# Recognizing a strand on the plasminogen PAN domain

A phenylalanine on a β-strand marks one face of the PAN domain of plasminogen from Notamacropus eugenii. With a neighbouring valine and a leucine from an adjacent helix, it forms a nonpolar patch bordered by lysines and glutamates. An 82-residue helical minibinder was varied against this site. All structures were computed, and every effect on binding was judged from a prediction model's assessment of the interface, not measured.

Target sequence: ESLENYIKTEGASLSNSQKKQFVASSTEECEALCEKETEFVCRSFEHYNKEQKCVIMSENSKTSSVERKRDVVLFEKRI

Starting binder: SPAVHQELSLIYFSIKDAVKAGVADHGDFRRKVRRMADILVAQPRPSAALIRHLKLSLELARKIGEYESARVARETIARLES

Computed backbone of the complex, before any changes:
């Protein structure tokens, strides 16, 4: 339910927007890392389930280019 | 802490990428697993999420046959979860 405030796009990644990456076993863990971030305003995250990789970012699809990419799900805050 | 999580993740992705590319140096791998273990032992009560980094590293150690790292990881995980 915490993910209800995000727009989910399967098979998408933001170009050149990576700020931090973490090992995370789930999208929920990745979302929590985005919400806890204090060094920048986290606006989106990507989760690579096969790699257990979470990438959190200050950009969204309005401020950065979206790429089609296999095995990743992009989540962007609705605001 | 998110800073500790990030450092553990950077170490983990470093060894994972080297293993995936087939260029993992065993000495470097061992040093990084020991560093990861030291970071975790220094935490008062590391979360399951933090300990997972060492569990994933144990699997990588087994895959490349770096058994000292596997032993360090296994023993450290057991200590942290006791």
């Amino acid at each position: 339910e915490s993910l209800e405030n995000y727009i989910k796009t399967e098979g998408a990644s933001l170009s050149n927007s990576q700020k931090k990456q973490f090992v995370a076993s789930s999208t929920e863990e990745c979302e929590a890392l985005c919400e806890k971030e204090t060094e920048f305003v986290c606006r989106s995250f990507e989760h690579y389930n096969k790699e257990q990789k979470c990438v959190i970012m200050s950009e969204n699809s309005k401020t950065s280019s979206v790429e089609r990419k296999r095995d990743v799900v992009l989540f962007e805050k609705r605001i | 802490s998110p800073a500790v999580h990030q450092e553990l993740s950077l170490i983990y992705f470093s060894i994972k990428d080297a293993v995936k590319a087939g260029v993992a140096d065993h000495g470097d791998f061992r040093r990084k697993v020991r560093r990861m273990a030291d970071i975790l032992v220094a935490q008062p009560r590391p979360s399951a999420a933090l300990i997972r980094h060492l569990k994933l590293s144990l699997e990588l150690a087994r895959k490349i046959g770096e058994y000292e790292s596997a032993r360090v990881a296994r023993e450290t995980i057991a200590r942290l979860e006791s």

Each variant was built from, and compared with, the best design up to that point, called the reference.

## The contacts around target V23

At the start, binder helix 1 lay along target residues K20 to V23, while helix 3 reached V23, S25 and E29. The first variant, F13->Y/H53->Q/L56->H, altered both helices. Binder F13 had rested against target Q21, F22, V23 and K53, H53 had touched V23, and L56 had grazed V23 and Q52. The variant ranked far worse and could not be placed reliably on the target. Added polarity around the valine may have been costly, but no single mutation could be blamed.

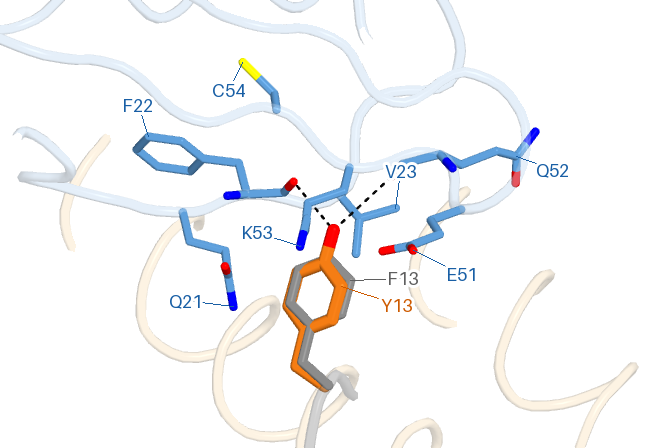
F13->Y beside target Q21, F22, V23 and K53, with the old side chain in gray, the new one in orange and target residues in blue. Each close-up shows one of several predicted models, with close polar atoms joined by dashes; the description keeps to bonds found in a majority of the models.

H53->W changed only the helix 3 histidine that had touched target V23. The modelled interaction became much weaker, with no dependable binding geometry. The bulky indole probably did not fit the space that the imidazole had occupied.

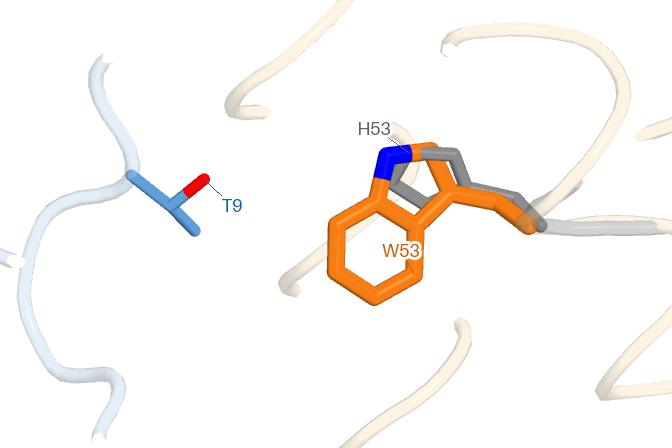
H53->W with target T9, the old binder superimposed on the new pose.

On helix 1, H5->Y replaced a residue that lay against target F22 and L33 and hydrogen-bonded to the backbone of V23. The ranking hardly moved, and the histidine stayed. Tyrosine reproduced both the packing and the hydrogen bond, suggesting that either ring, with its polar group, could fill this role.

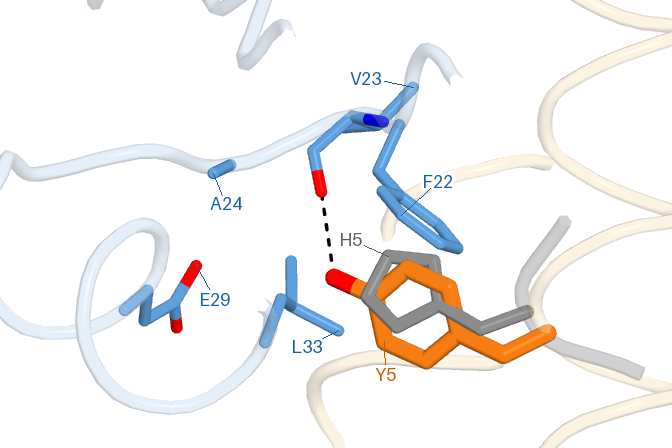
H5->Y among target F22, V23, A24, E29 and L33.

## The tip of helix 1 and the flank of helix 3

P2->F exchanged a proline near the binder's N-terminus that had only brushed target F22. This variant was predicted to bind better and became the reference. The new ring contacted F22 and reached target L33, K36 and E37. Elsewhere, binder L56 settled against target V23, and binder K16 lost its hydrogen bond to the backbone of target E51. The gain probably came from covering more of the nonpolar patch, along with the aliphatic stems of the charged residues at its edge.

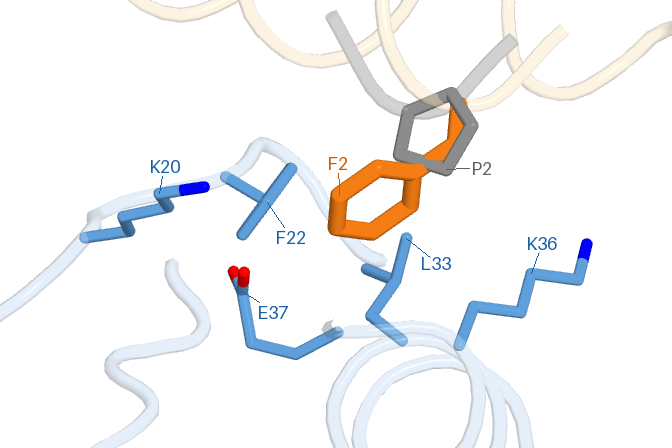
P2->F with target K20, F22, L33, K36 and E37.

S57->A removed a hydroxyl from a helix 3 position that had no persistent contact with the target. The result ranked worse and was dropped. Alanine made no lasting contact either, although binder K16 now touched target E51 and binder K20 formed a salt bridge to it. These contacts did not explain the decline.

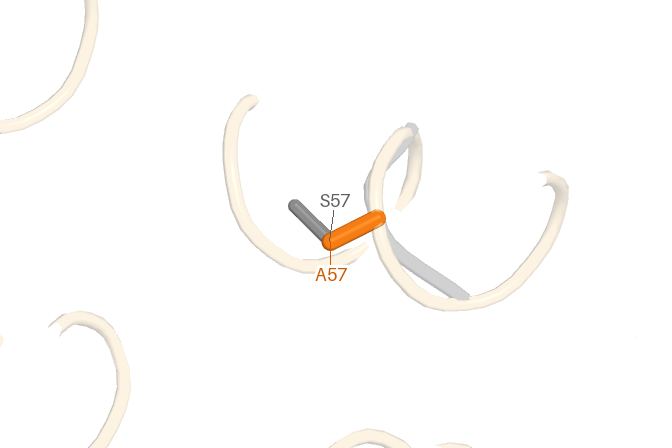
S57->A, with no target residue near enough to be drawn.

F2->M put a flexible thioether in place of the ring that covered target F22, L33, K36 and E37. Predicted binding was about the same, so F2 remained. Methionine reached the same residues, which suggested that aromaticity was unnecessary here. Binder K16 and K20 also formed salt bridges with target E51, and binder L56 shifted from target V23 to Q52.

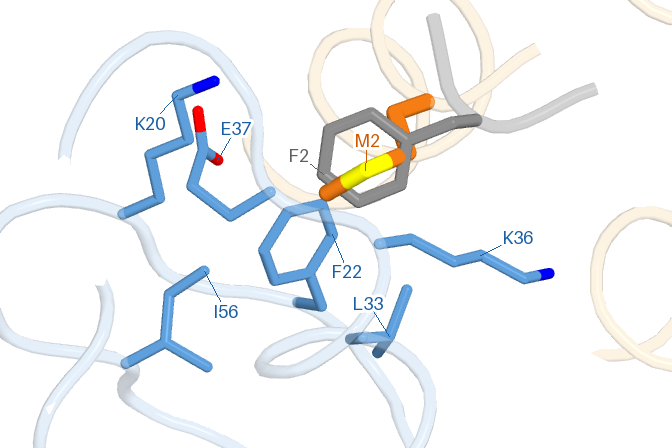
F2->M near target F22, L33, K36 and E37.

F2->L presented a branched aliphatic side chain to that same target surface. It ranked level with the reference and was not adopted. Leucine held F22 and K36 but lost L33 and E37, while binder K16 and K20 again paired with target E51. Several sizeable nonpolar residues thus appeared to suit position 2, although the salt bridges might have offset some lost packing.

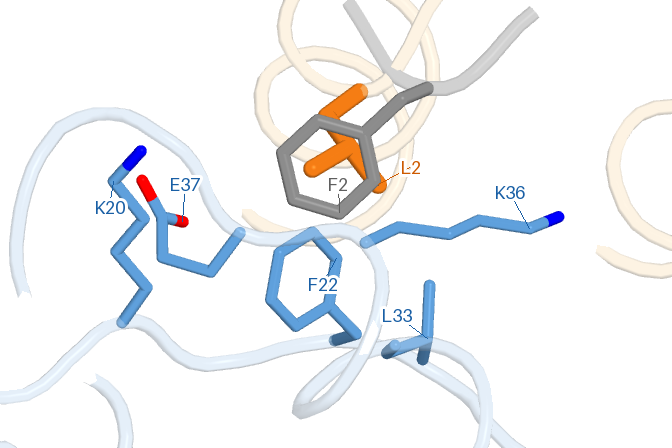
F2->L with target K20, F22, L33, K36 and E37.

## The strand-facing surface and its surroundings

S9->M/F13->Q/R52->Y changed residues with quite different roles. Binder S9 had touched target F22 and hydrogen-bonded to the V23 backbone, F13 had covered target Q21 to V23 and K53, and R52 had met target S25 and formed a salt bridge with E29. The variant was expected to be a far weaker binder, and its position on the target was uncertain. Losing the serine hydroxyl, the phenyl ring or the charge pair could each have contributed.

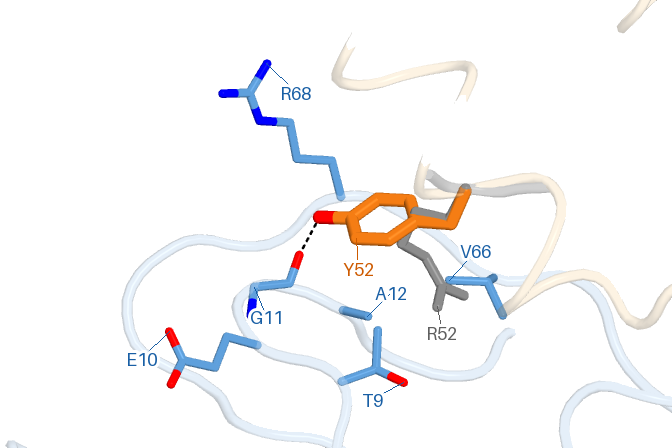
R52->Y with target T9 to A12, V66 and R68, the old binder overlaid on the new pose.

Y12->F took the hydroxyl off a helix 1 ring that leaned on target V23. The modelled interaction got weaker, and the reference was unchanged. Phenylalanine still touched V23, and binder K16 regained its hydrogen bond to the target E51 backbone, so the contacts offered no clear cause.

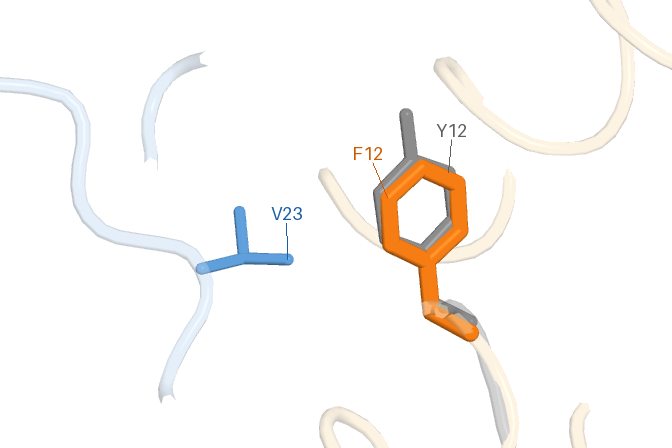
Y12->F beside target V23.

In V4->T/Y12->F/V41->R, the same mutation beside target V23 was joined by changes to valines in helices 1 and 2, neither of which had steadily touched the target. The combination ranked better, and all three mutations were carried forward. F12 stayed against V23, T4 and R41 made no lasting contact, and binder L56 additionally reached target Q52. Because Y12->F alone had been unfavourable, the benefit presumably depended on one or both valine replacements, perhaps through an indirect effect on the binder's helices.

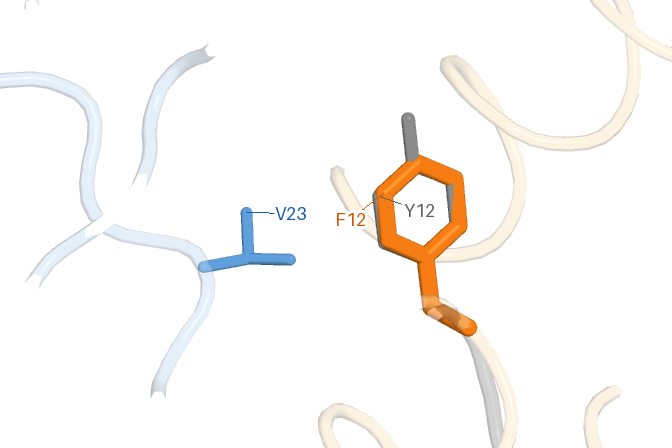
Y12->F, as part of V4->T/Y12->F/V41->R, beside target V23.

Y67->E introduced an acid into helix 4, where the tyrosine had not engaged the target. Expected binding was essentially unchanged, and Y67 was kept. The glutamate also lay outside the interface. Binder K16 gained a salt bridge and a backbone hydrogen bond with target E51, without evident benefit.

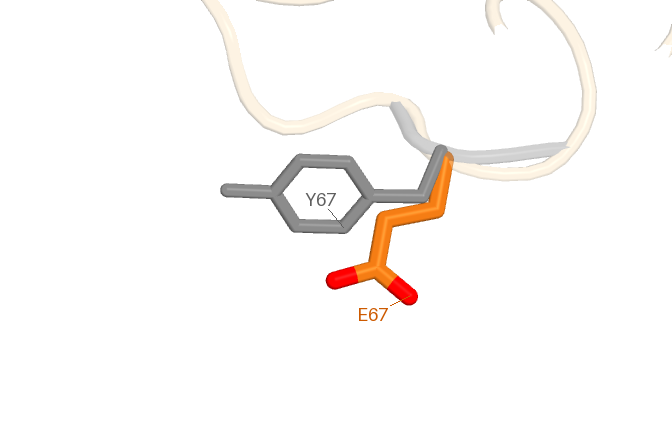
Y67->E, with no target residue within drawing distance.

H5->M/S9->I replaced both binder residues that hydrogen-bonded to the target V23 backbone. Each had also touched F22, and H5 had reached L33. The variant was predicted to bind far worse, and no well-defined complex emerged. Neither new side chain offered a comparable hydrogen bond, so the target backbone may have been left without partners. The β-branched isoleucine may also have crowded the serine's place.

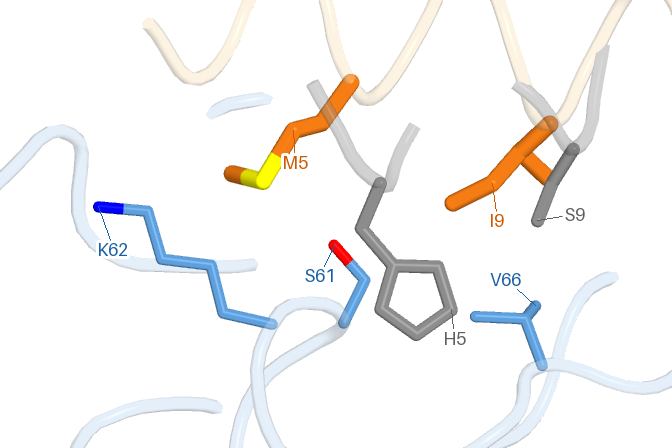
H5->M/S9->I with target S61, K62 and V66, the old binder superimposed on the new pose.

H5->M/F13->E kept the serine but replaced the histidine bonded to target V23 and the ring spanning target Q21, F22, V23 and K53. It ranked far below the reference, again without a trustworthy placement. A carboxylate would be costly to bury against F22 and V23, although the loss of H5 was also a plausible cause.

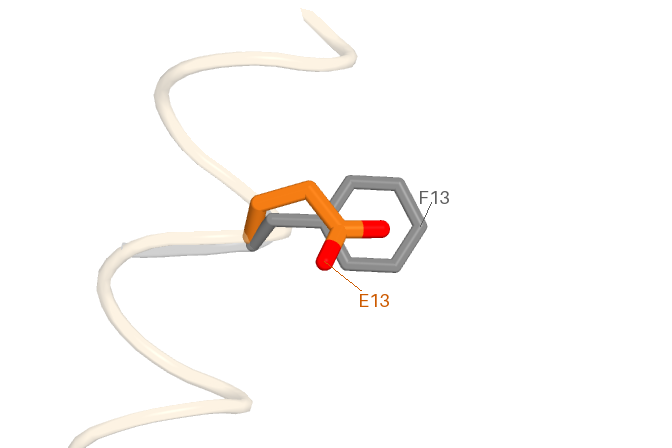
F13->E, with the old binder laid over the new pose and no target residue close enough to show.

## The borders of the nonpolar patch

L10->Q/R52->L paired a helix 1 position lacking steady target contact with the helix 3 arginine, which by then touched target V23 and S25 and formed a salt bridge to E29. The modelled interaction grew stronger, and this variant became the reference. Binder L52 gave up the salt bridge, kept V23 and S25, and added target Q52, while Q10 stayed out of contact. Compact nonpolar packing may have been worth more than a charge pair competing with water, though the two mutations were never tested separately.

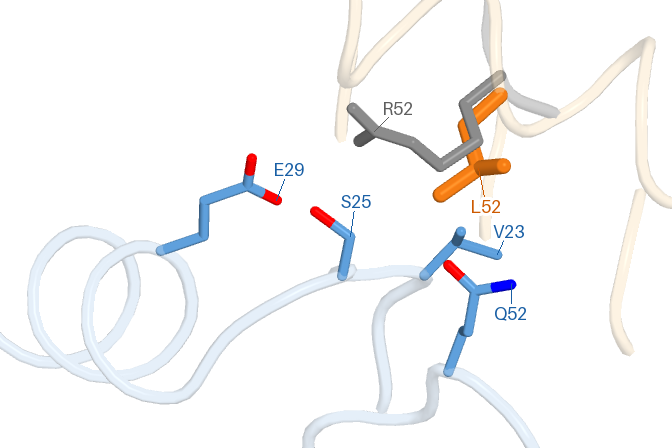
R52->L among target V23, S25, E29 and Q52.

Q6->W/H53->Y enlarged two interface residues. Binder Q6 had lain against target K20 and F22 and hydrogen-bonded to that lysine, and binder H53 had touched target V23. The variant was expected to be a weaker binder and was set aside. W6 preserved the packing but lost the hydrogen bond. Y53 touched V23 and bonded to its backbone, while binder S9 moved its own bond from V23 to the backbone of target Q21. Either the lost bond to the lysine or this rearrangement along the strand could have accounted for the decline.

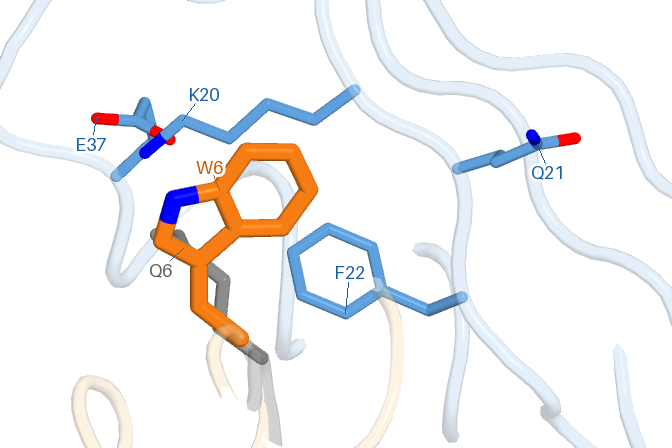
Q6->W with target K20, Q21, F22 and E37.

H5->Y then recurred in the newer reference, where the histidine still contacted target F22 and L33 and bonded to the V23 backbone. Once more the ranking was about the same, and H5 was retained. Tyrosine maintained all of these interactions, supporting the idea that the two rings were interchangeable here.

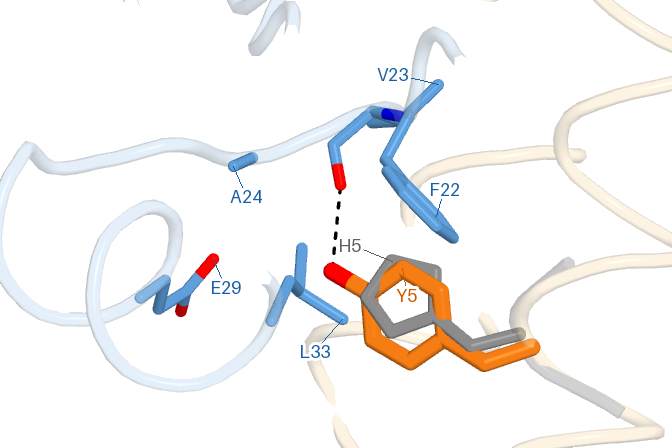
H5->Y in the newer reference, with target F22, V23, A24, E29 and L33.

## The interface as a whole

The best design carried P2->F/V4->T/L10->Q/Y12->F/V41->R/R52->L. It ranked far better than the starting binder, and its interface was predicted with confidence.

Final binder: SFATHQELSQIFFSIKDAVKAGVADHGDFRRKVRRMADILRAQPRPSAALILHLKLSLELARKIGEYESARVARETIARLES

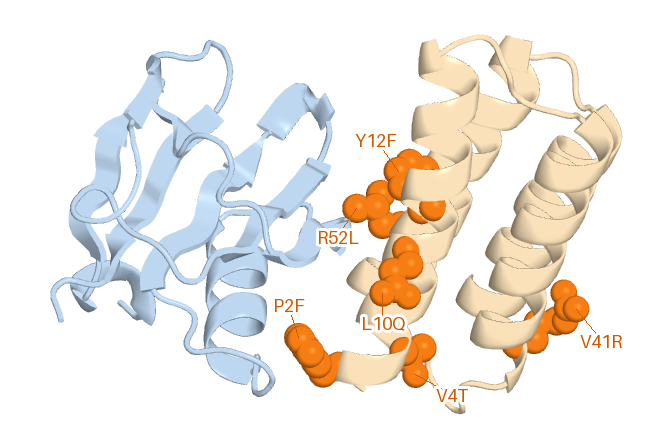
The final complex, with the target in pale blue, the binder in pale orange and side chains that differ from the start as orange spheres.

The predictions favoured a binder that covered target F22 and V23 while supplying hydrogen bonds to the strand's backbone. Helix 1 carried most of this interface. Position 2 was best filled by a sizeable nonpolar residue, whether phenylalanine, methionine or leucine, and position 5 by a hydrogen-bonding ring, either histidine or tyrosine. The preferred designs also kept glutamine at 6 for target K20, a small serine at 9 for the V23 backbone and phenylalanine at 13, although these three were only ever changed alongside other residues. Position 12 held an aromatic ring against V23, with tyrosine preferred in the one direct comparison.

On helix 3, the predictions favoured moderately sized side chains around target V23: leucine at 52, histidine at 53 and leucine at 56. Salt bridges to target E51 brought no evident gain, and the one to E29 was dispensable. The changes to avoid, by these predictions, were tryptophan at 53, alanine at 57, and combinations that made position 13 more polar or stripped the hydrogen-bonding groups from positions 5 and 9.